Side-chain swaps in a minibinder against a cytochrome c-552/4 domain-containing protein

The target is a bacterial cytochrome c-552/4 domain-containing protein, with the sequence: MKAKVFILSAGFAVMLSSLSFADQHPLPPDTIRSLPPQQQQCRVCHQQVTPKVYKEWAHSKHAIANVRCFQCHGTFEDFHRTPPLTKCMACHYNEVETMQKNKPGSVCWDCHKEHIFEFHGHGVKKIKTAKDFGVK

The starting binder is: QENYELRKEYDKLFEELVSLFKKMDPKERRKYRDLYIERSREVAGTEKDVELLKELIEAIKSQ

In silico complex, binder last:
Amino acid sequence: MKAKVFILSAGFAVMLSSLSFADQHPLPPDTIRSLPPQQQQCRVCHQQVTPKVYKEWAHSKHAIANVRCFQCHGTFEDFHRTPPLTKCMACHYNEVETMQKNKPGSVCWDCHKEHIFEFHGHGVKKIKTAKDFGVK
Amino acid sequence: QENYELRKEYDKLFEELVSLFKKMDPKERRKYRDLYIERSREVAGTEKDVELLKELIEAIKSQ
């Protein structure tokens, strides 16, 4: 009697993995590190290349509190064009927690236009909606 | 002032603080948040932010 050898062909499901850890900063880290030290600060370059973004940040309560670009966007090696919410959570843990409970998957800038992030003006009690910020 | 190694250390300490906040109630989180914000207004530079985060983390762990 011939021994039958069964070759089990396991169907390999092709797993399409979307790995999105960090974005590439347009200038590579080695290029940035070759600049004079003053020019290695995000705000110095971005005053020139994104002046509207810089101006909005500069007039924000974040700028008053000395919250700088890298504290949201990360380092040049770990750059995020859109910051993860965890970058907000040492200051805004309670607000993020409540927001995620009430509207899962939402982000702050649905209602608080980046980079000014204005909330309530003095004497204003109404929370602005995404429509009030001119969201896309 | 701001260099790559200081920014990396800041990110690590910030994430550690967030992890500690996960275990705290909202009132206690606001206490340490307000302390951080008040002190960071008076100080410029990532070196001072790192020092402040270390102090906050140590204070939380020691209570």
């Amino acid at each position: 009697m011939k021994a039958k050898v069964f070759i089990l062909s396991a169907g390999f499901a092709v797993m399409l993995s979307s790995l999105s850890f960090a974005d590439q900063h347009p200038l590579p880290p080695d290029t940035i590190r070759s600049l004079p030290p003053q020019q290695q600060q995000c705000r110095v370059c971005h005053q020139q290349v994104t002046p509207k973004v810089y101006k909005e940040w500069a007039h924000s309560k974040h700028a008053i509190a000395n919250v700088r670009c890298f504290q949201c966007h990360g380092t040049f090696e770990d750059f995020h064009r859109t910051p993860p919410l965890t970058k907000c959570m040492a200051c805004h843990y309670n607000e993020v927690e409540t927001m995620q409970k009430n509207k899962p998957g939402s982000v702050c800038w649905d209602c608080h236009k980046e980079h000014i992030f204005e909330f309530h003006g003095h004497g204003v009690k109404k929370i602005k909606t995404a429509k009030d910020f001119g969201v896309k | 002032q701001e260099n790559y190694e200081l920014r990396k250390e800041y990110d690590k300490l910030f994430e550690e603080l967030v992890s500690l906040f996960k275990k705290m109630d909202p009132k206690e989180r606001r206490k340490y948040r307000d302390l951080y914000i008040e002190r960071s207004r008076e100080v410029a530079g990532t070196e001072k932010d790192v020092e402040l985060l270390k102090e906050l983390i140590e204070a939380i762990k020691s209570q």

All structures and binding outcomes here are computer predictions, and none has been measured.

The first step is T46->V, and engagement with the target likely intensifies. Both side chains, in the binder's third helix, pack against target F70. Valine has a methyl where threonine has a hydroxyl, which presumably suits an aromatic neighbour and outweighs the loss of a few contacts elsewhere. This variant becomes the template, the best design so far, on which further swaps are made.

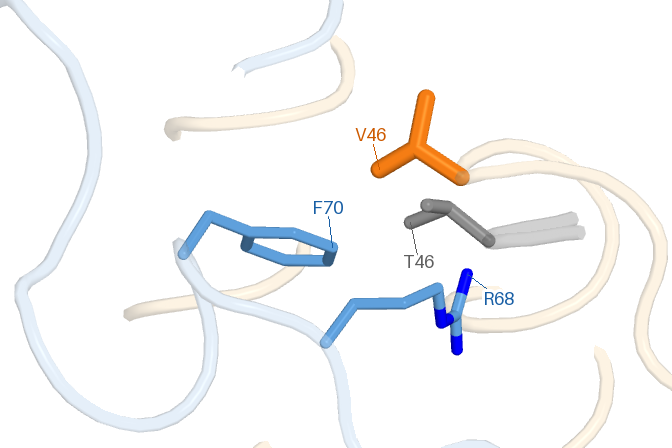
T46->V beside target R68 and F70, with the old side chain in gray, the new one in orange and target residues in blue. Dashes in these pictures mark polar contacts in a single prediction; the text follows the consensus of the predictions, so the two can differ.

Given Y10->N/V18->I, both in the first helix, the variant is expected to fall short of the template in binding. Tyrosine lies against target F70 and Q71 and hydrogen-bonds to Q71, whereas the shorter asparagine reaches only F70. Isoleucine keeps valine's contacts with target M89 and Y93 and adds A90. Thinner packing at position 10 is a plausible cause, but the two swaps cannot be separated.

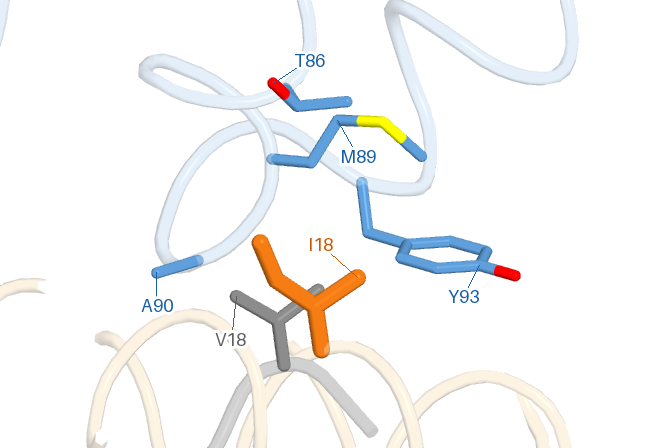
V18->I with target T86, M89, A90 and Y93.

If R29->T/R30->P is introduced into the second helix, predicted binding weakens sharply. Binder R29 normally rests on target Y93, hydrogen-bonds to N94 and forms a salt bridge with E97, while R30 only grazes N94. The variant cannot be placed reliably on the target. Losing R29 and putting a proline into a helix could each account for that.

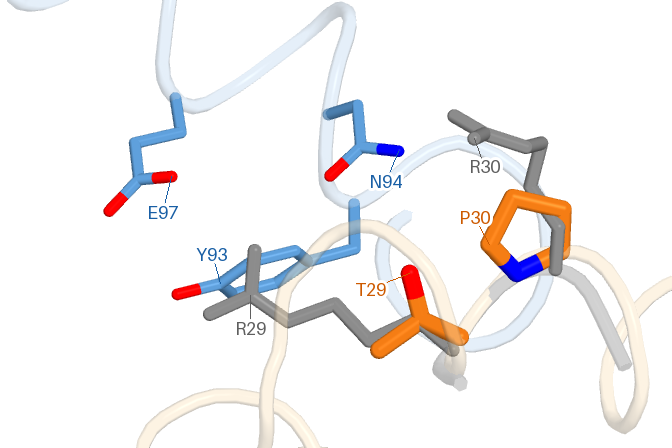
R29->T/R30->P near target Y93, N94 and E97.

The Y4->H/I37->W variant's engagement likely fades. In the first helix, tyrosine packs on target R33 and E77; histidine hydrogen-bonds to E77 but no longer meets R33. In the second helix, tryptophan lies on target A65 instead of isoleucine's partner, C91, and neighbouring contacts rearrange. Either swap could be responsible.

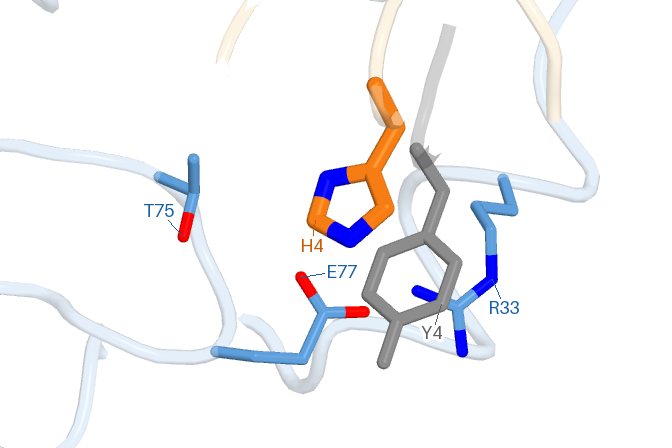
Y4->H with target R33, T75 and E77.

With V43->S, the binder is expected to hold the target less well than the template does. This loop residue hydrogen-bonds to target N66 through its backbone, and serine does the same, so the contacts do not explain the decline.

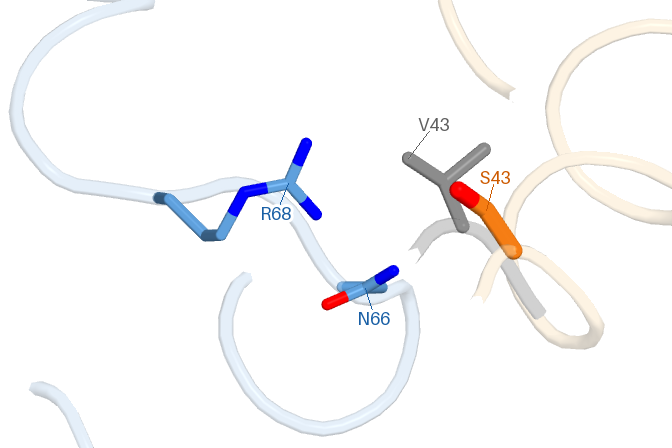
V43->S near target N66 and R68.

If D49->N goes into the third helix, modelled binding becomes much weaker. Aspartate forms a salt bridge with target R68, which asparagine hardly reaches. The two are nearly the same shape, so the charge seems to be what counts. Binder E2 regains a salt bridge to R68, but evidently cannot stand in.

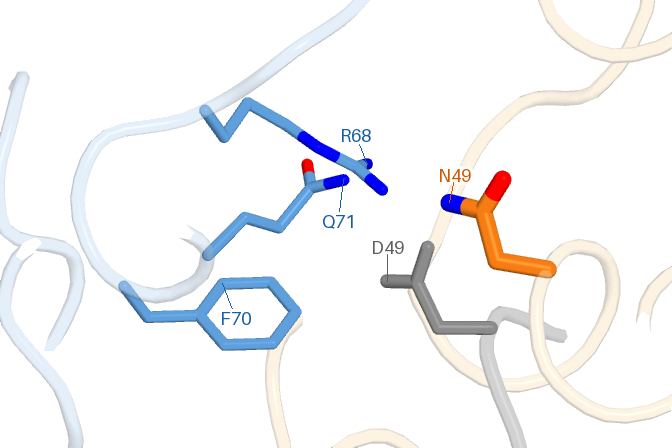
D49->N with target R68, F70 and Q71.

The R29->E variant's engagement likely fades severely. Arginine's contacts with target Y93, N94 and E97 give way to a complex too uncertain to interpret. Glutamate would put a negative charge beside E97, and this time there is no proline to share the blame.

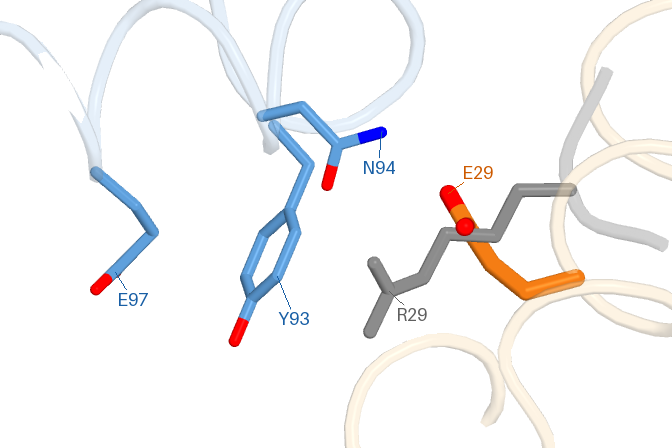
R29->E near target Y93, N94 and E97.

Given F21->R in the first helix, the variant is expected to fall far short of the template. Phenylalanine packs on target A90 and Y93. Arginine touches both and even adds a hydrogen bond to the A90 backbone, but that probably does not repay the cost of pushing a charge into a hydrophobic patch.

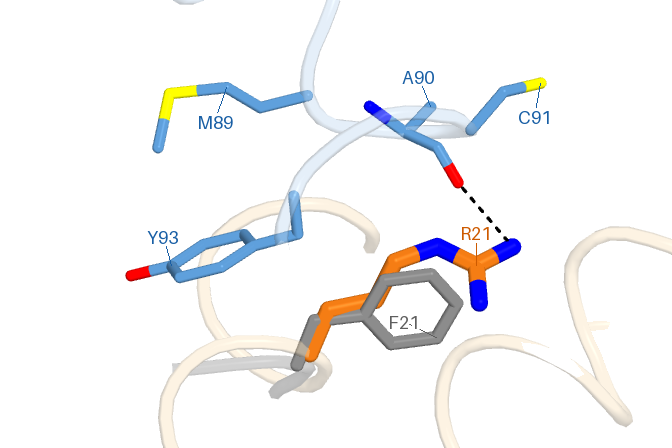
F21->R with target M89, A90, C91 and Y93.

If the neighbouring swap K22->M is made, predicted binding drops steeply. Binder K22 lies against target Y93, and with methionine no dependable binding arrangement emerges. Methionine could in principle pack much as the lysine's hydrocarbon stem does, so that contact alone does not account for the result.

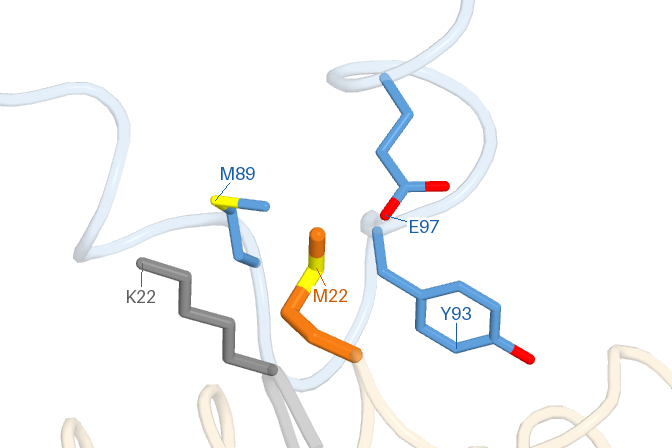
K22->M near target M89, Y93 and E97.

With Y10->R/P26->L, engagement likely falls away markedly. In the template, Y10 covers target F70 and Q71, and the backbone of P26, in the second helix, hydrogen-bonds to target N94. The variant's position on the target is unresolved. Arginine may be repelled by nearby target R68, or the helix may need its proline; the pair leaves this open.

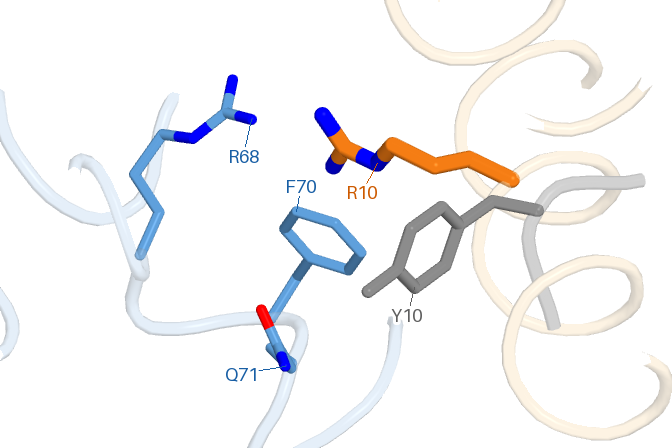
Y10->R near target R68, F70 and Q71.

Given R29->Q, the variant is expected to bind far less well than the template. Glutamine still packs on target Y93 and hydrogen-bonds to N94, but the salt bridge to E97 is gone, as is the bond from binder P26 to N94. Threonine, glutamate and glutamine all lack the positive charge, which suggests that pairing with E97 anchors this end of the interface.

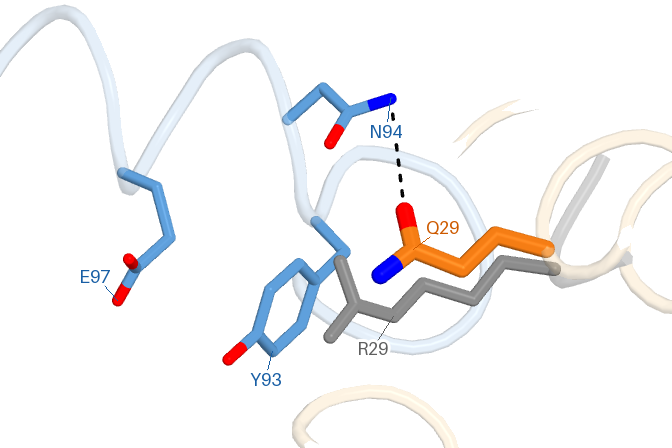
R29->Q with target Y93, N94 and E97.

If Y10->M is introduced, predicted binding improves. Methionine packs on target F70 and Q71 as tyrosine does, without the hydrogen bond to Q71. A long, uncharged side chain therefore seems to be what the site needs, consistent with the asparagine and arginine variants. Elsewhere, binder Y4 gains a hydrogen bond to target E77 and binder R7 one to the target Q40 backbone, while binder K22 leaves Y93. This is the new template.

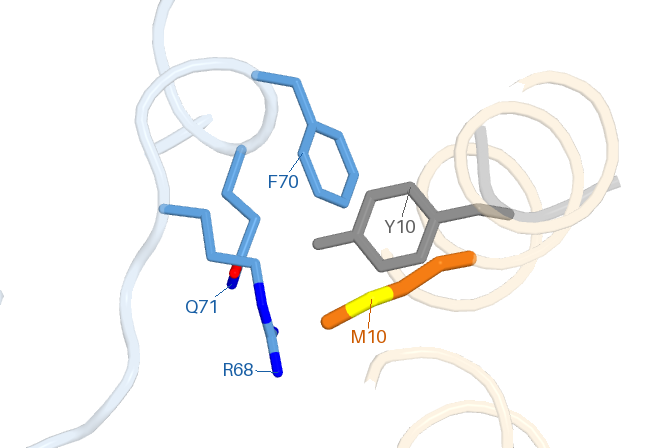
Y10->M with target R68, F70 and Q71.

The R33->E variant's engagement likely declines. Binder R33, in the second helix, packs on target C91 and hydrogen-bonds to its backbone. Glutamate keeps the packing and bonds to the target Y93 backbone instead, but sits close to target E95. That repulsion may be the cost, even though binder R30 now pairs with E95.

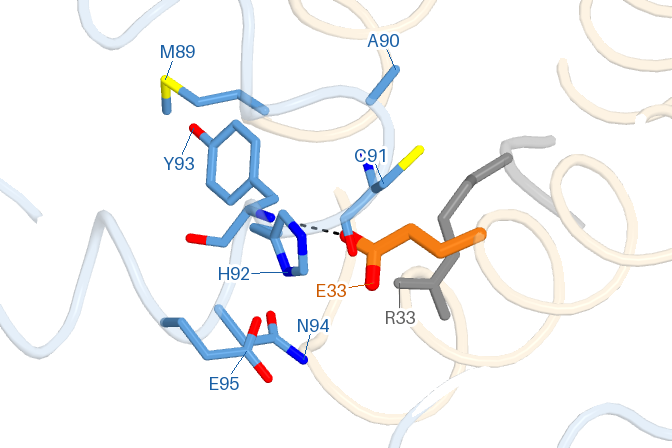
Binder R33->E beside the target stretch from M89 to E95.

Given G45->E, the variant is expected to match the template. Glycine in this loop only skims target R68, and glutamate does no more, forming no salt bridge despite its opposite charge. The template stays as it is.

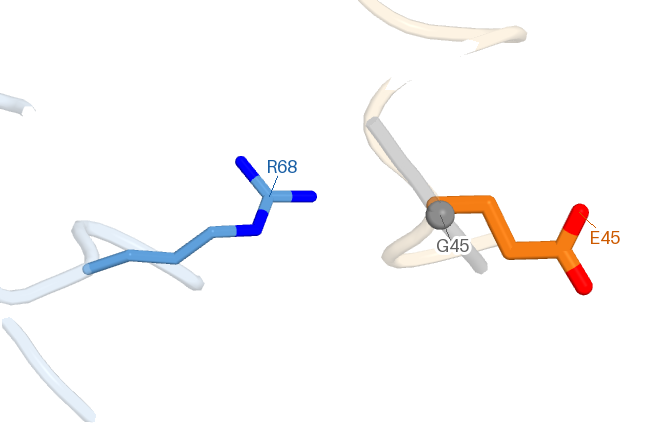
G45->E near target R68.

If R7->Q/F14->M is introduced into the first helix, modelled binding strengthens. Glutamine keeps arginine's hydrogen bond to the target Q40 backbone and its packing on F70, giving up Q41. Methionine only brushes target Q71 and A90, where phenylalanine packs on both. Meanwhile binder E2 meets target Q41, N3 meets P37, and Y4 bonds to the E77 backbone. Smaller side chains may let the binder's N-terminal end settle closer, though neither swap can be credited alone. Both are carried into the template.

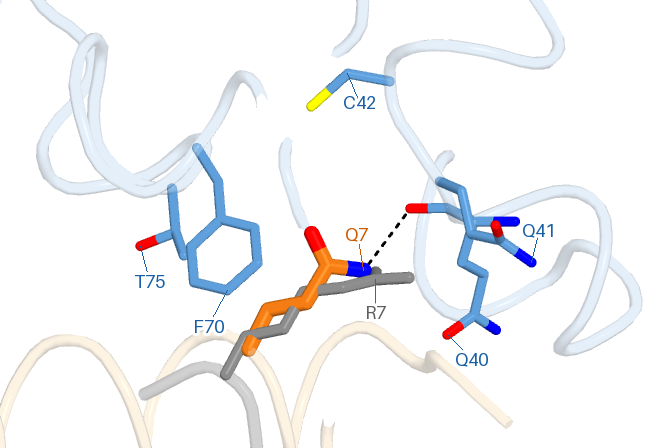
R7->Q with target Q40, Q41, C42, F70 and T75.

The E15->D variant's engagement likely holds steady. In the first helix, glutamate sits near the like charge of target D78, whereas aspartate forms a salt bridge with target K87. That looks favorable, and the contacts do not explain why it brings no gain. The swap is not kept.

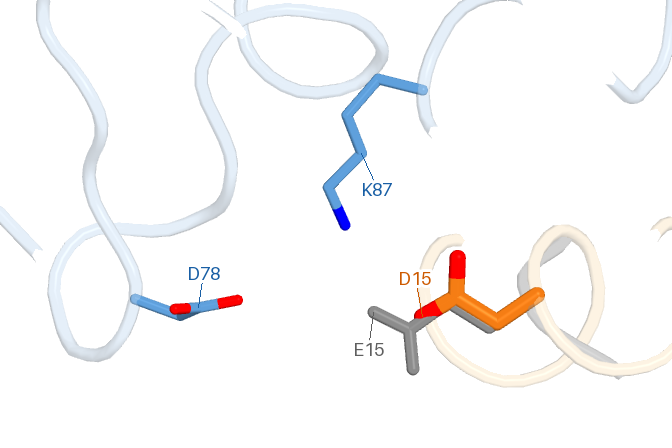
E15->D with target D78 and K87.

Given N3->S, the variant is expected to bind about as well as the template. Asparagine, in the binder's N-terminal loop, packs on target P37, while serine makes only glancing contact with P37 and Q40. This edge contact appears dispensable, and the template is unchanged.

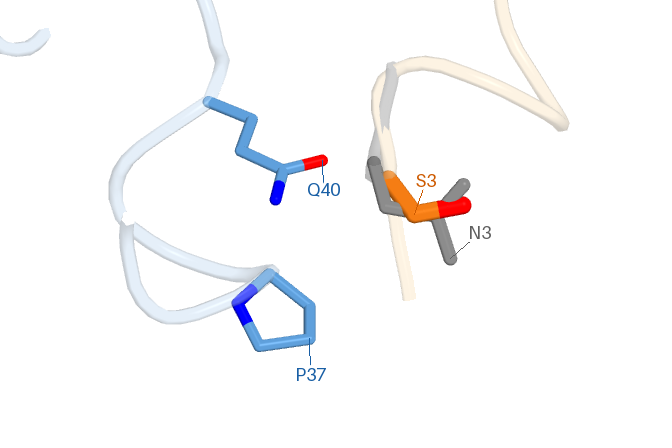
N3->S near target P37 and Q40.

If G45->S is introduced, predicted binding stays about the same. Serine, like glycine and glutamate, scarcely touches target R68, and the loss of binder E2's salt bridge to R68 has no evident cost. This swap is left out too.

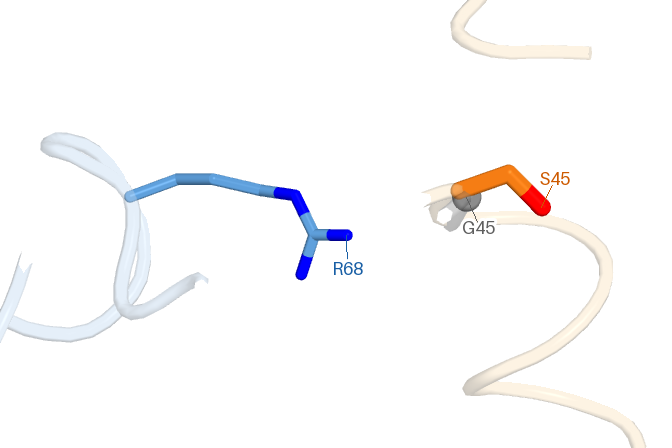
G45->S near target R68.

The best design overall carries R7->Q/Y10->M/F14->M/T46->V. It is predicted to bind far better than the starting binder, with a confidently modelled interface.

Its sequence is: QENYELQKEMDKLMEELVSLFKKMDPKERRKYRDLYIERSREVAGVEKDVELLKELIEAIKSQ

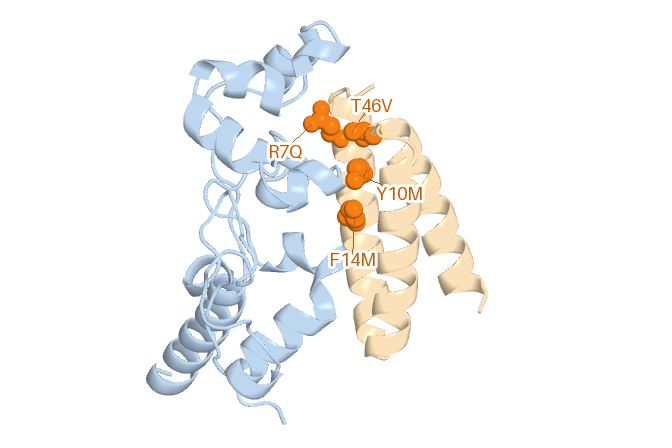
The final complex, with the target in pale blue, the binder in pale orange and the side chains that differ from the start as orange spheres.

For this target, the predictions favor a binder that combines two salt bridges with two hydrophobic patches. The salt bridges need a positive side chain at binder position 29, where arginine pairs with target E97, and a negative one at 49, where aspartate pairs with target R68. Neutral amides substitute for neither. Around target F70, nonpolar side chains do best, with methionine at binder position 10 and valine at 46. Against target A90 and Y93, the predictions favor keeping binder F21, with V18 alongside.

Binder R33 is worth keeping against the target C91 backbone, as are K22 and V43, although the contacts do not say why those two matter. Q7 and M14 are supported only as a pair, and the evidence for Y4, P26 and I37 likewise comes from double swaps. Binder positions 3, 15 and 45 tolerate the swaps tried. The things to avoid are a charge at binder position 21, acidic side chains facing target E95 or E97, and probably proline within the second helix at position 30.